Student: The target is an SDR family NAD(P)-dependent oxidoreductase from Alphaproteobacteria. Its site mixes greasy methionines and phenylalanines with charged arginines and lysine. How does a nanobody satisfy both kinds of chemistry? Here are the sequences, each numbered sequentially.

Target: MAGRLAGRHILISGGGSGIGHATAMRCAEEGAVVTVVGRRLDCLKEVARLTRGHAIAADLTDEAQAFAAVNDAAALMGCLDGIINCVGNAEAAVLEDIDLARWDASLRTNLTSHYLVCRAALPHLRKTRAAAIVNVSALAGIRPGVSSAAYGAAKAGVIQFTKTLAAQLAPDIRVNCVCPGAVDTEMMDRFLAGKSASQQDAFLARYALRRLAIPLEIANLLLFLVSSEAQYITGSNYVCDGGRAYQ

Starting nanobody: QVQLVESGGGLAQAGGSLRLSCAASGRTSLITDYAWFRQPPGKEREFVAAGDRSDGSTYYADSVKGRFTISRDNAKNTVYLQMNSLKPEDTAVYYCAAFVFDYATDELIPFYWGQGTQVTVSS

Structure prediction before any mutation:
Amino acid sequence: MAGRLAGRHILISGGGSGIGHATAMRCAEEGAVVTVVGRRLDCLKEVARLTRGHAIAADLTDEAQAFAAVNDAAALMGCLDGIINCVGNAEAAVLEDIDLARWDASLRTNLTSHYLVCRAALPHLRKTRAAAIVNVSALAGIRPGVSSAAYGAAKAGVIQFTKTLAAQLAPDIRVNCVCPGAVDTEMMDRFLAGKSASQQDAFLARYALRRLAIPLEIANLLLFLVSSEAQYITGSNYVCDGGRAYQ
Amino acid sequence: QVQLVESGGGLAQAGGSLRLSCAASGRTSLITDYAWFRQPPGKEREFVAAGDRSDGSTYYADSVKGRFTISRDNAKNTVYLQMNSLKPEDTAVYYCAAFVFDYATDELIPFYWGQGTQVTVSS
């Protein structure tokens, strides 16, 4: 029965979403006590029920709420061994349509939230052995597209923030980043199914593995990076995209 | 900017029909897909139907396939959702959404959302 995260206490931000949800489930299946944090309590409560863990509703772009949520998570679990930051919200926009308020909001959601959670968690993580942080970025952080310049800058910022934090927190706390590729959602599945067979084949041929990821596959990497199996890995950025971006 | 304004919601009886409309305005040239989502009481927002502007293809959630039809009037820049054979479980707030397909990440990225229109189906 000994799971890969037995005795571990993991906070997952964005835990009500596809990747965050799958990650909470996988971590709990491997023996972790989990707390999921995000804005929508109804989604979080379902995850907490299924994992026998905890749910905390908070706006993680707000400093006071982020600190309260992290401190409460540590209190509920008794300690805090790991952080998995899945908070993010992609947006498309041309530059002239991004006023400063929209720019700031995108940076707050997609970058500042990761910083706030990490900063709030640091006193707790330093009290435990083999603590780890994993931050989720995106392909938009390493290549251009129609994602807004604010979103792309924020996700690139997560990658560099991870490297800097890894260097500063070594050797006590490991810090790594994951850039997921496209994840199959109901909408994406139906979008592809609506195309001709030749269009579907052409689209999927852009991937070495000839398919999109499911959330579980990203969750498996996040689980690995927060586990003791990754003890020699810090400051790394892992692209988990089925062989898409090298193209 | 883009604005999406839904209309046509209301009360229907089981087996009945409703047609939702979504008027789009503003800088719409980036939009690749128009979609309808719905949020049933106490549940997460879920995908209903969408149409690809470029090739005219349409796609549907399994729960509504064969009963709901998405269509467009390009002259009016308006998207419709014809909902036939309504069931009580179709009760939800229905949202119009505009998406952009990002060829760098191969994702449909939400671009703008409407404010939502209530649909209630009584037994």
């Amino acid at each position: 029965m000994a799971g890969r995260l037995a005795g571990r206490h993991i906070l997952i931000s964005g835990g009500g979403s596809g990747i965050g949800h799958a990650t909470a489930m996988r971590c709990a299946e491997e023996g972790a006590v989990v707390t999921v944090v995000g804005r929508r309590l109804d989604c979080l409560k379902e995850v907490a029920r299924l994992t026998r863990g905890h749910a905390i509703a908070a706006d993680l772009t707000d400093e006071a709420q982020a600190f309260a949520a992290v401190n409460d998570a540590a209190a509920l679990m008794g300690c805090l061994d790991g952080i998995i930051n899945c908070v993010g919200n992609a947006e498309a926009a041309v530059l002239e349509d991004i006023d400063l308020a929209r720019w700031d909001a995108s940076l707050r959601t997609n970058l500042t939230s990761h910083y706030l959670v990490c900063r709030a968690a640091l006193p707790h993580l330093r009290k435990t052995r083999a603590a780890a942080i994993v931050n989720v970025s995106a392909l938009a952080g390493i290549r251009p597209g129609v994602s807004s310049a604010a979103y792309g800058a924020a996700k690139a910022g997560v990658i560099q923030f991870t490297k800097t934090l890894a260097a500063q927190l070594a050797p006590d706390i490991r810090v790594n980043c994951v850039c997921p590729g496209a994840v199959d959602t109901e909408m994406m599945d139906r979008f592809l199914a609506g195309k001709s067979a030749s269009q579907q084949d052409a689209f999927l041929a852009r991937y070495a593995l000839r398919r999109l990821a499911i959330p579980l596959e990203i969750a498996n990497l996040l689980l690995f990076l927060v586990s003791s199996e990754a003890q020699y890995i810090t400051g790394s950025n892992y692209v988990c995209d089925g062989g898409r971006a090298y193209q | 900017q883009v604005q999406l304004v839904e209309s046509g919601g209301g009360l229907a009886q089981a087996g009945g029909s409703l047609r939702l409309s979504c008027a789009a305005s503003g800088r719409t040239s980036l939009i690749t897909d128009y979609a309808w989502f719905r949020q049933p009481p106490g549940k997460e927002r879920e995908f209903v139907a969408a149409g690809d502007r470029s090739d005219g293809s349409t796609y549907y959630a399994d729960s509504v396939k064969g009963r709901f039809t998405i269509s467009r009037d390009n002259a009016k820049n308006t998207v419709y959702l014809q909902m036939n054979s309504l069931k009580p479980e179709d009760t939800a707030v229905y949202y119009c959404a505009a998406f952009v397909f990002d060829y760098a990440t191969d994702e449909l990225i939400p671009f703008y959302w409407g404010q939502g229109t209530q649909v209630t189906v009584s037994s």

Tutor: We can explore that edit by edit, comparing each step with the baseline, the best design so far. All structures and outcomes here are computed predictions, not measurements.

Student: The first step changes the binder's phenylalanine 101 to valine and aspartate 106 to tyrosine, both in CDR3. What do the original residues touch?

Tutor: Phe101 rests against the target's Met188, Phe191 and Phe203. Asp106 forms salt bridges with its Arg206 and Arg244, hydrogen-bonds to Tyr207 and lies against Phe203. The modelled interaction gets much weaker, with no reliable pose. Losing either the ring or the charge could be responsible.

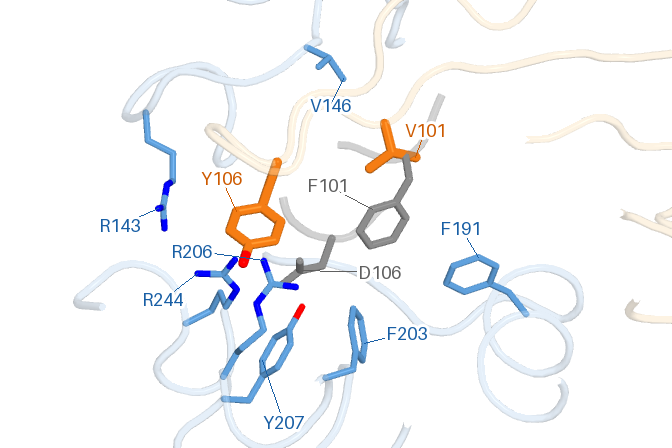
Phenylalanine 101 to valine and aspartate 106 to tyrosine, overlaid on the earlier pose, with old side chains gray, new ones orange and target residues, including Phe191, Phe203, Arg206 and Arg244, blue. Here and below, any dashes link polar atoms that lie close in one sampled model; the text follows the consensus of the predictions, so the two can differ.

Student: What about phenylalanine 101 to histidine alone?

Tutor: Against that same hydrophobic cluster, the predicted interaction weakens sharply, and the binder's placement becomes uncertain. Histidine is aromatic but smaller and more polar, so a ring alone is probably not enough.

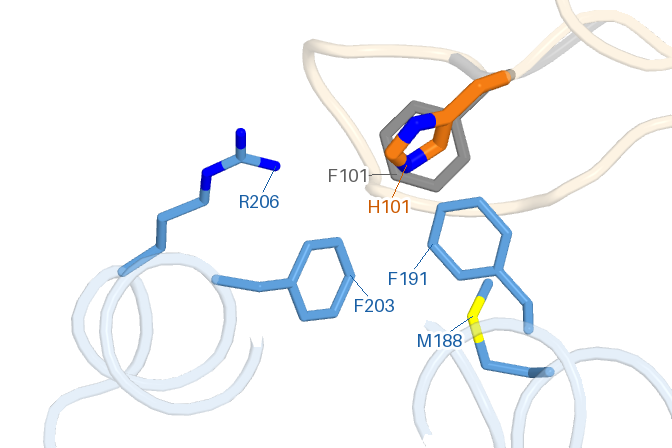
Phenylalanine 101 to histidine, with the target's Met188, Phe191 and Phe203.

Student: And tyrosine 59 to phenylalanine with tyrosine 103 to threonine?

Tutor: Tyr59, in CDR2, lies on the target's Met187, Arg190 and Phe191, while Tyr103 hydrogen-bonds through its backbone to the target's Arg244. The pair gives a far weaker modelled interaction and no dependable pose. Threonine might reshape the loop, but this step cannot separate the edits.

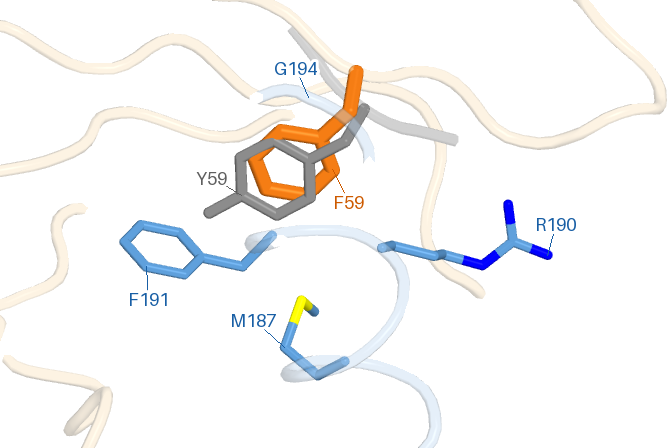
Tyrosine 59 to phenylalanine, with the target's Met187, Arg190 and Phe191.

Student: Next comes serine 57 to aspartate with threonine 105 to alanine.

Tutor: Ser57 hydrogen-bonds to the target's Lys195, and Thr105 sits against its Leu139. Predicted binding becomes much weaker, with no convincing arrangement of the chains. The binder's Asp52 and Asp55 already pair with that lysine, so another acid may crowd them, or alanine may leave a gap.

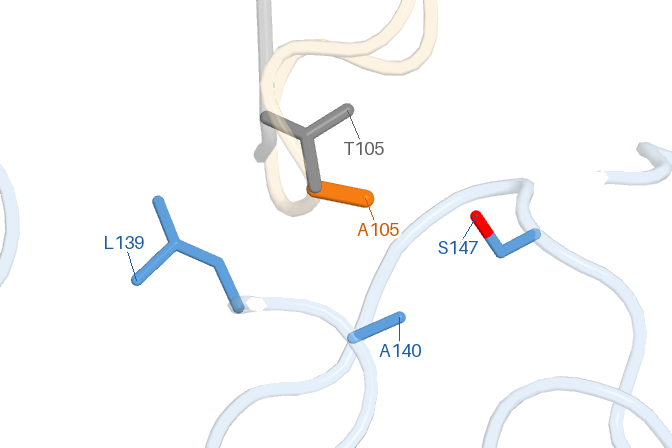
Threonine 105 to alanine, with the target's Leu139, Ala140 and Ser147.

Student: How does tyrosine 59 to tryptophan fare?

Tutor: This replaces the ring lying across the target's Met187, Arg190 and Phe191. The modelled interaction is essentially unchanged, so the baseline stays. Tryptophan keeps the latter two and trades Met187 for Gly194, apparently an even exchange.

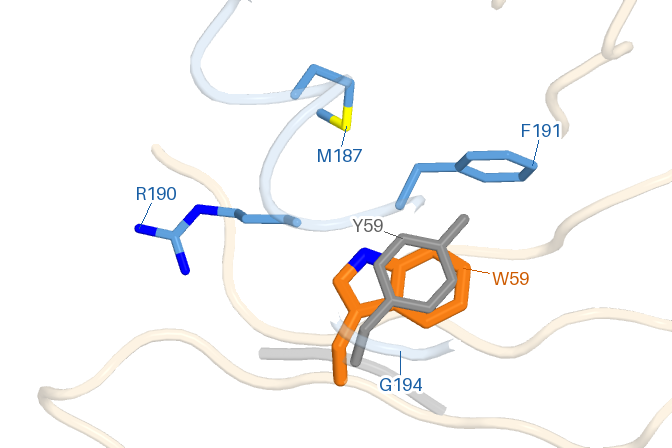
Tyrosine 59 to tryptophan, with the target's Met187, Arg190, Phe191 and Gly194.

Student: What happens with aspartate 33 to phenylalanine and aspartate 106 to leucine?

Tutor: Asp33, in CDR1, only grazes the target's Phe191, while Asp106 holds the arginine pair. The computed interaction is far weaker, and no trustworthy pose emerges. Leucine cannot form those salt bridges, though the added bulk at 33 could also matter.

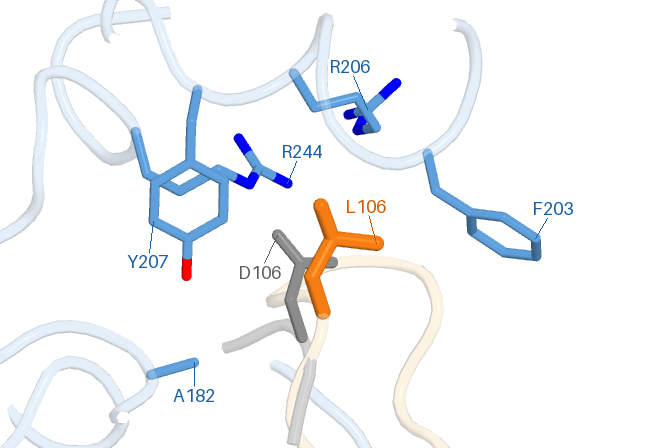
Aspartate 106 to leucine, with the target's Arg206, Tyr207 and Arg244.

Student: And aspartate 33 to asparagine by itself?

Tutor: From that same light contact with the target's Phe191, the modelled interaction gets stronger, and this becomes the baseline. Asn33 still only brushes the ring, and the binder's Asp102 loses its hydrogen bond to the side chain of the target's Ser147, so the contacts don't explain the gain. Perhaps a neutral amide costs less to shield from water beside a hydrophobic surface.

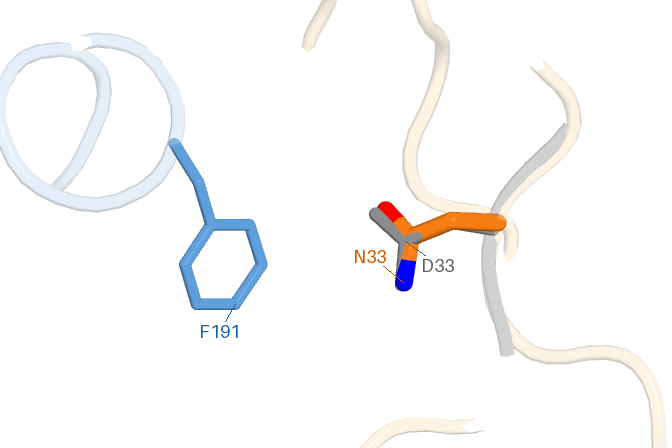
Aspartate 33 to asparagine, with the target's Phe191.

Student: With Asn33 in place, what does tyrosine 59 to phenylalanine do alone?

Tutor: Tyr59 still lies on the target's Met187, Arg190 and Phe191. Without its hydroxyl, the predicted interaction gets weaker. Phenylalanine keeps those neighbours, while contacts shift elsewhere: the binder's Asp55 gains a hydrogen bond to the target's Gln199, and its Phe47 leaves the target's Glu186. Since tryptophan is tolerated, this position may prefer a ring bearing a polar group.

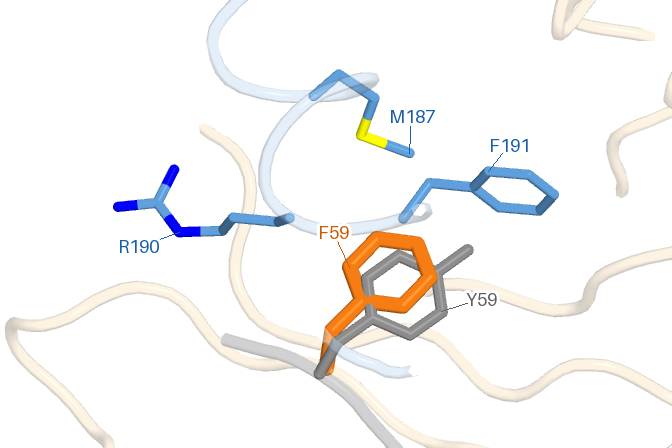
Tyrosine 59 to phenylalanine, with the target's Met187, Arg190 and Phe191.

Student: Then there is alanine 104 to valine with proline 110 to glutamate.

Tutor: Ala104 skims the target's Arg143, Pro144, Gly145 and Arg244, and Pro110 shares a backbone hydrogen bond with its Ala92. A large weakening of the modelled interaction follows, leaving the pose unresolved. Branched valine may not fit, or removing proline may loosen CDR3.

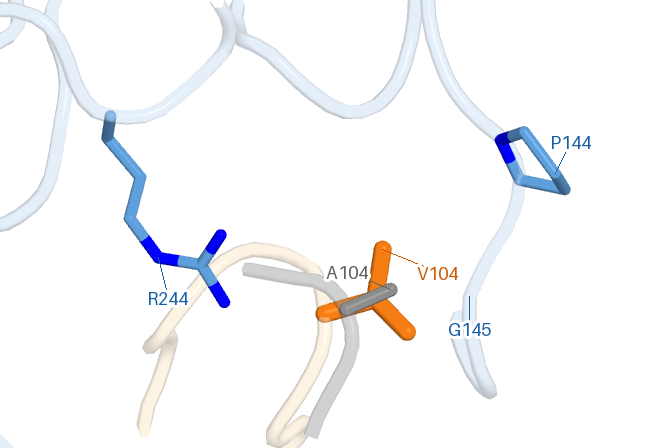
Alanine 104 to valine, with the target's Pro144, Gly145 and Arg244.

Student: What about alanine 35 to isoleucine?

Tutor: Ala35 sits at the fringe of the target's Met187. The interaction is predicted to get much weaker. Isoleucine makes no closer contact, and the binder's Phe47 and Tyr59 both lose hold of that methionine. The extra bulk probably disturbs the surface that cradles it.

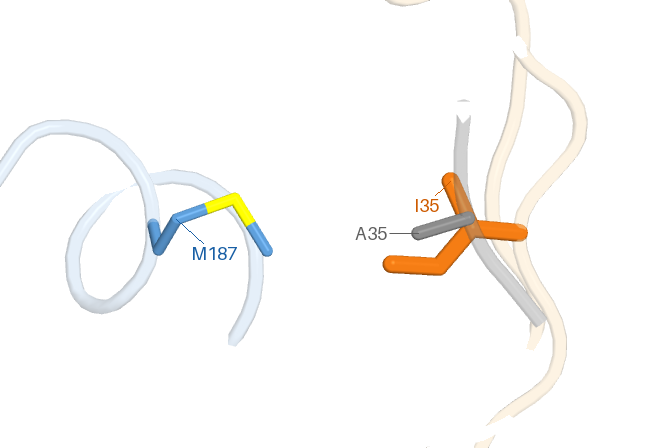
Alanine 35 to isoleucine, with the target's Met187.

Student: And aspartate 52 to glutamate with alanine 104 to tyrosine?

Tutor: Asp52 pairs with the target's Lys195, and Ala104 lies lightly along its Arg143 to Gly145 loop. Together the edits greatly weaken the modelled interaction. Glu52 keeps the salt bridge and reaches the target's Phe191, while Tyr104 presses on its Pro144 and Gly145. However, the binder's Phe37 loses the target's Met187, and its Ser57 loses the hydrogen bond to Lys195. Either larger side chain might be nudging the binder out of place.

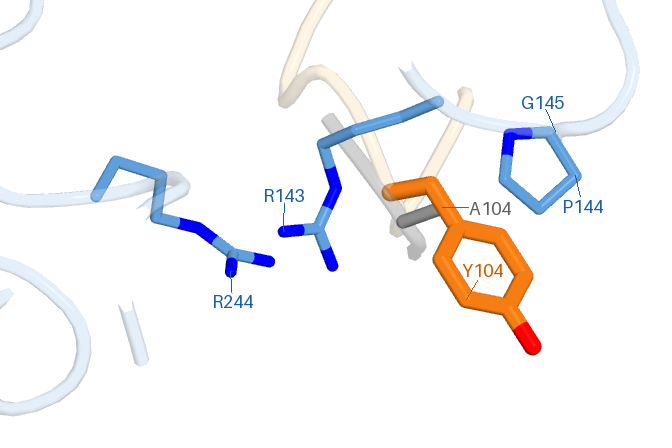
Alanine 104 to tyrosine, with the target's Arg143, Pro144, Gly145 and Arg244.

Student: What does aspartate 106 to histidine do?

Tutor: It replaces the acid engaging the target's Arg206, Arg244 and Tyr207. The predicted interaction gets far weaker, with no settled pose. This edit isolates the position and agrees with the tyrosine and leucine variants: the arginines appear to need a compact, negatively charged partner.

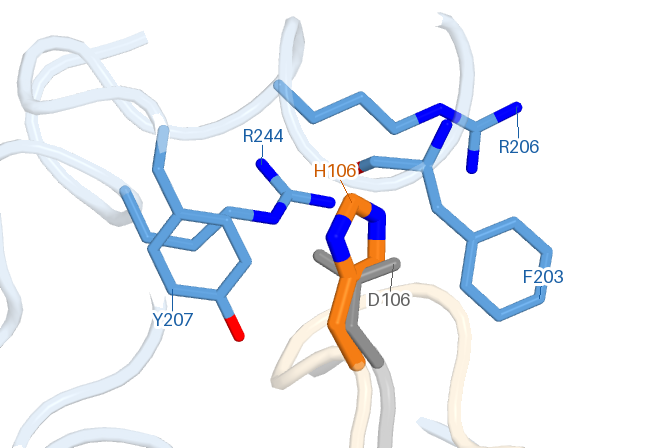
Aspartate 106 to histidine, with the target's Phe203, Arg206, Tyr207 and Arg244.

Student: How about phenylalanine 99 to tyrosine with tyrosine 112 to aspartate?

Tutor: Phe99 touches the target's Met187, and Tyr112 hydrogen-bonds to its Arg102. The modelled interaction strengthens, and both edits join the baseline. Tyr99 keeps Met187 and adds Phe191, which the binder's Asn33 and Ala50 now also press against. Asp112 has no lasting target contact. Closer packing around Phe191 may outweigh the lost hydrogen bond, though neither edit can be credited alone.

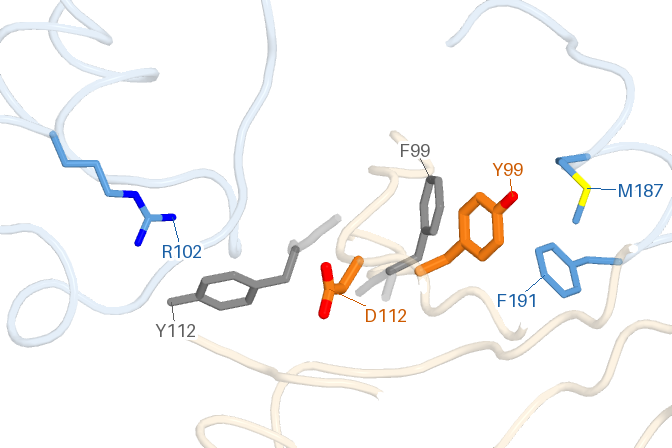
Phenylalanine 99 to tyrosine and tyrosine 112 to aspartate, with the target's Arg102, Met187 and Phe191.

Student: And alanine 104 to glycine with glutamate 107 to methionine?

Tutor: In this baseline, Ala104 makes a backbone hydrogen bond to the target's Arg143, and Glu107 only glances off its Ala90, Ala140 and Tyr151. The result is a stronger modelled interaction, so both edits are kept. Gly104 preserves the hydrogen bond, and Met107 settles against Ala90. Methionine may suit these largely nonpolar surroundings better than an acid, and glycine may ease a tight turn, but their contributions are not separated.

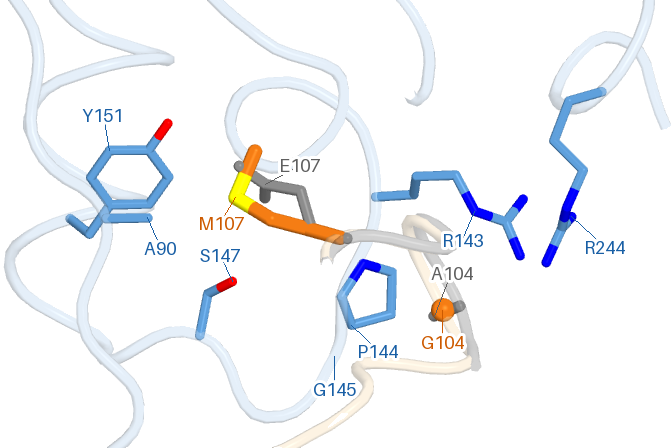
Alanine 104 to glycine and glutamate 107 to methionine, with the target's Ala90, Arg143, Gly145 and Tyr151.

Student: Where does that leave the design?

Tutor: That baseline is the best overall, with a confidently modelled interface and a predicted interaction far stronger than at the start. It carries Asn33, Tyr99, Gly104, Met107 and Asp112.

Final nanobody: QVQLVESGGGLAQAGGSLRLSCAASGRTSLITNYAWFRQPPGKEREFVAAGDRSDGSTYYADSVKGRFTISRDNAKNTVYLQMNSLKPEDTAVYYCAAYVFDYGTDMLIPFDWGQGTQVTVSS

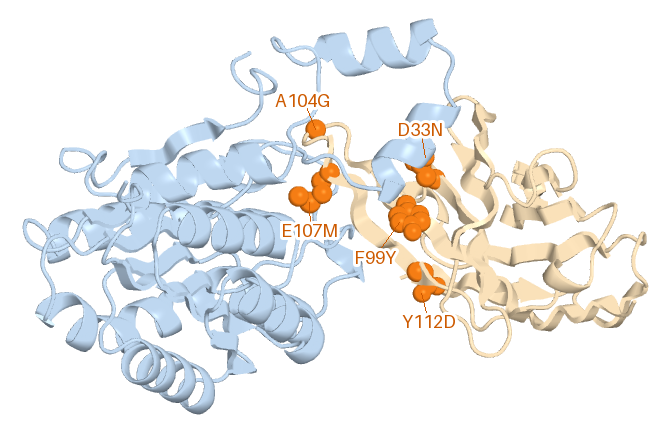
The final complex, with the target pale blue, the binder pale orange and the side chains that differ from the start as orange spheres.

Student: So what does this target want from a binder?

Tutor: The predictions favor a hydrophobic core with precisely placed acids. The clearest anchors are the binder's Phe101, against the target's Met188 and Phe203, and its Asp106, against Arg206 and Arg244. The binder's Tyr99 and Leu108 cover the target's Met187 and Phe191, while its Asp52 and Asp55 pair with Lys195.

Around these, the predictions favor a neutral amide at binder position 33, tyrosine or tryptophan at 59 and alanine at 35. Glycine at 104 and methionine at 107 are supported as a pair, as are Tyr99 and Asp112. They argue against a smaller or more polar residue at 101, losing the charge at 106, and adding bulk at 35 or, less certainly, at 104.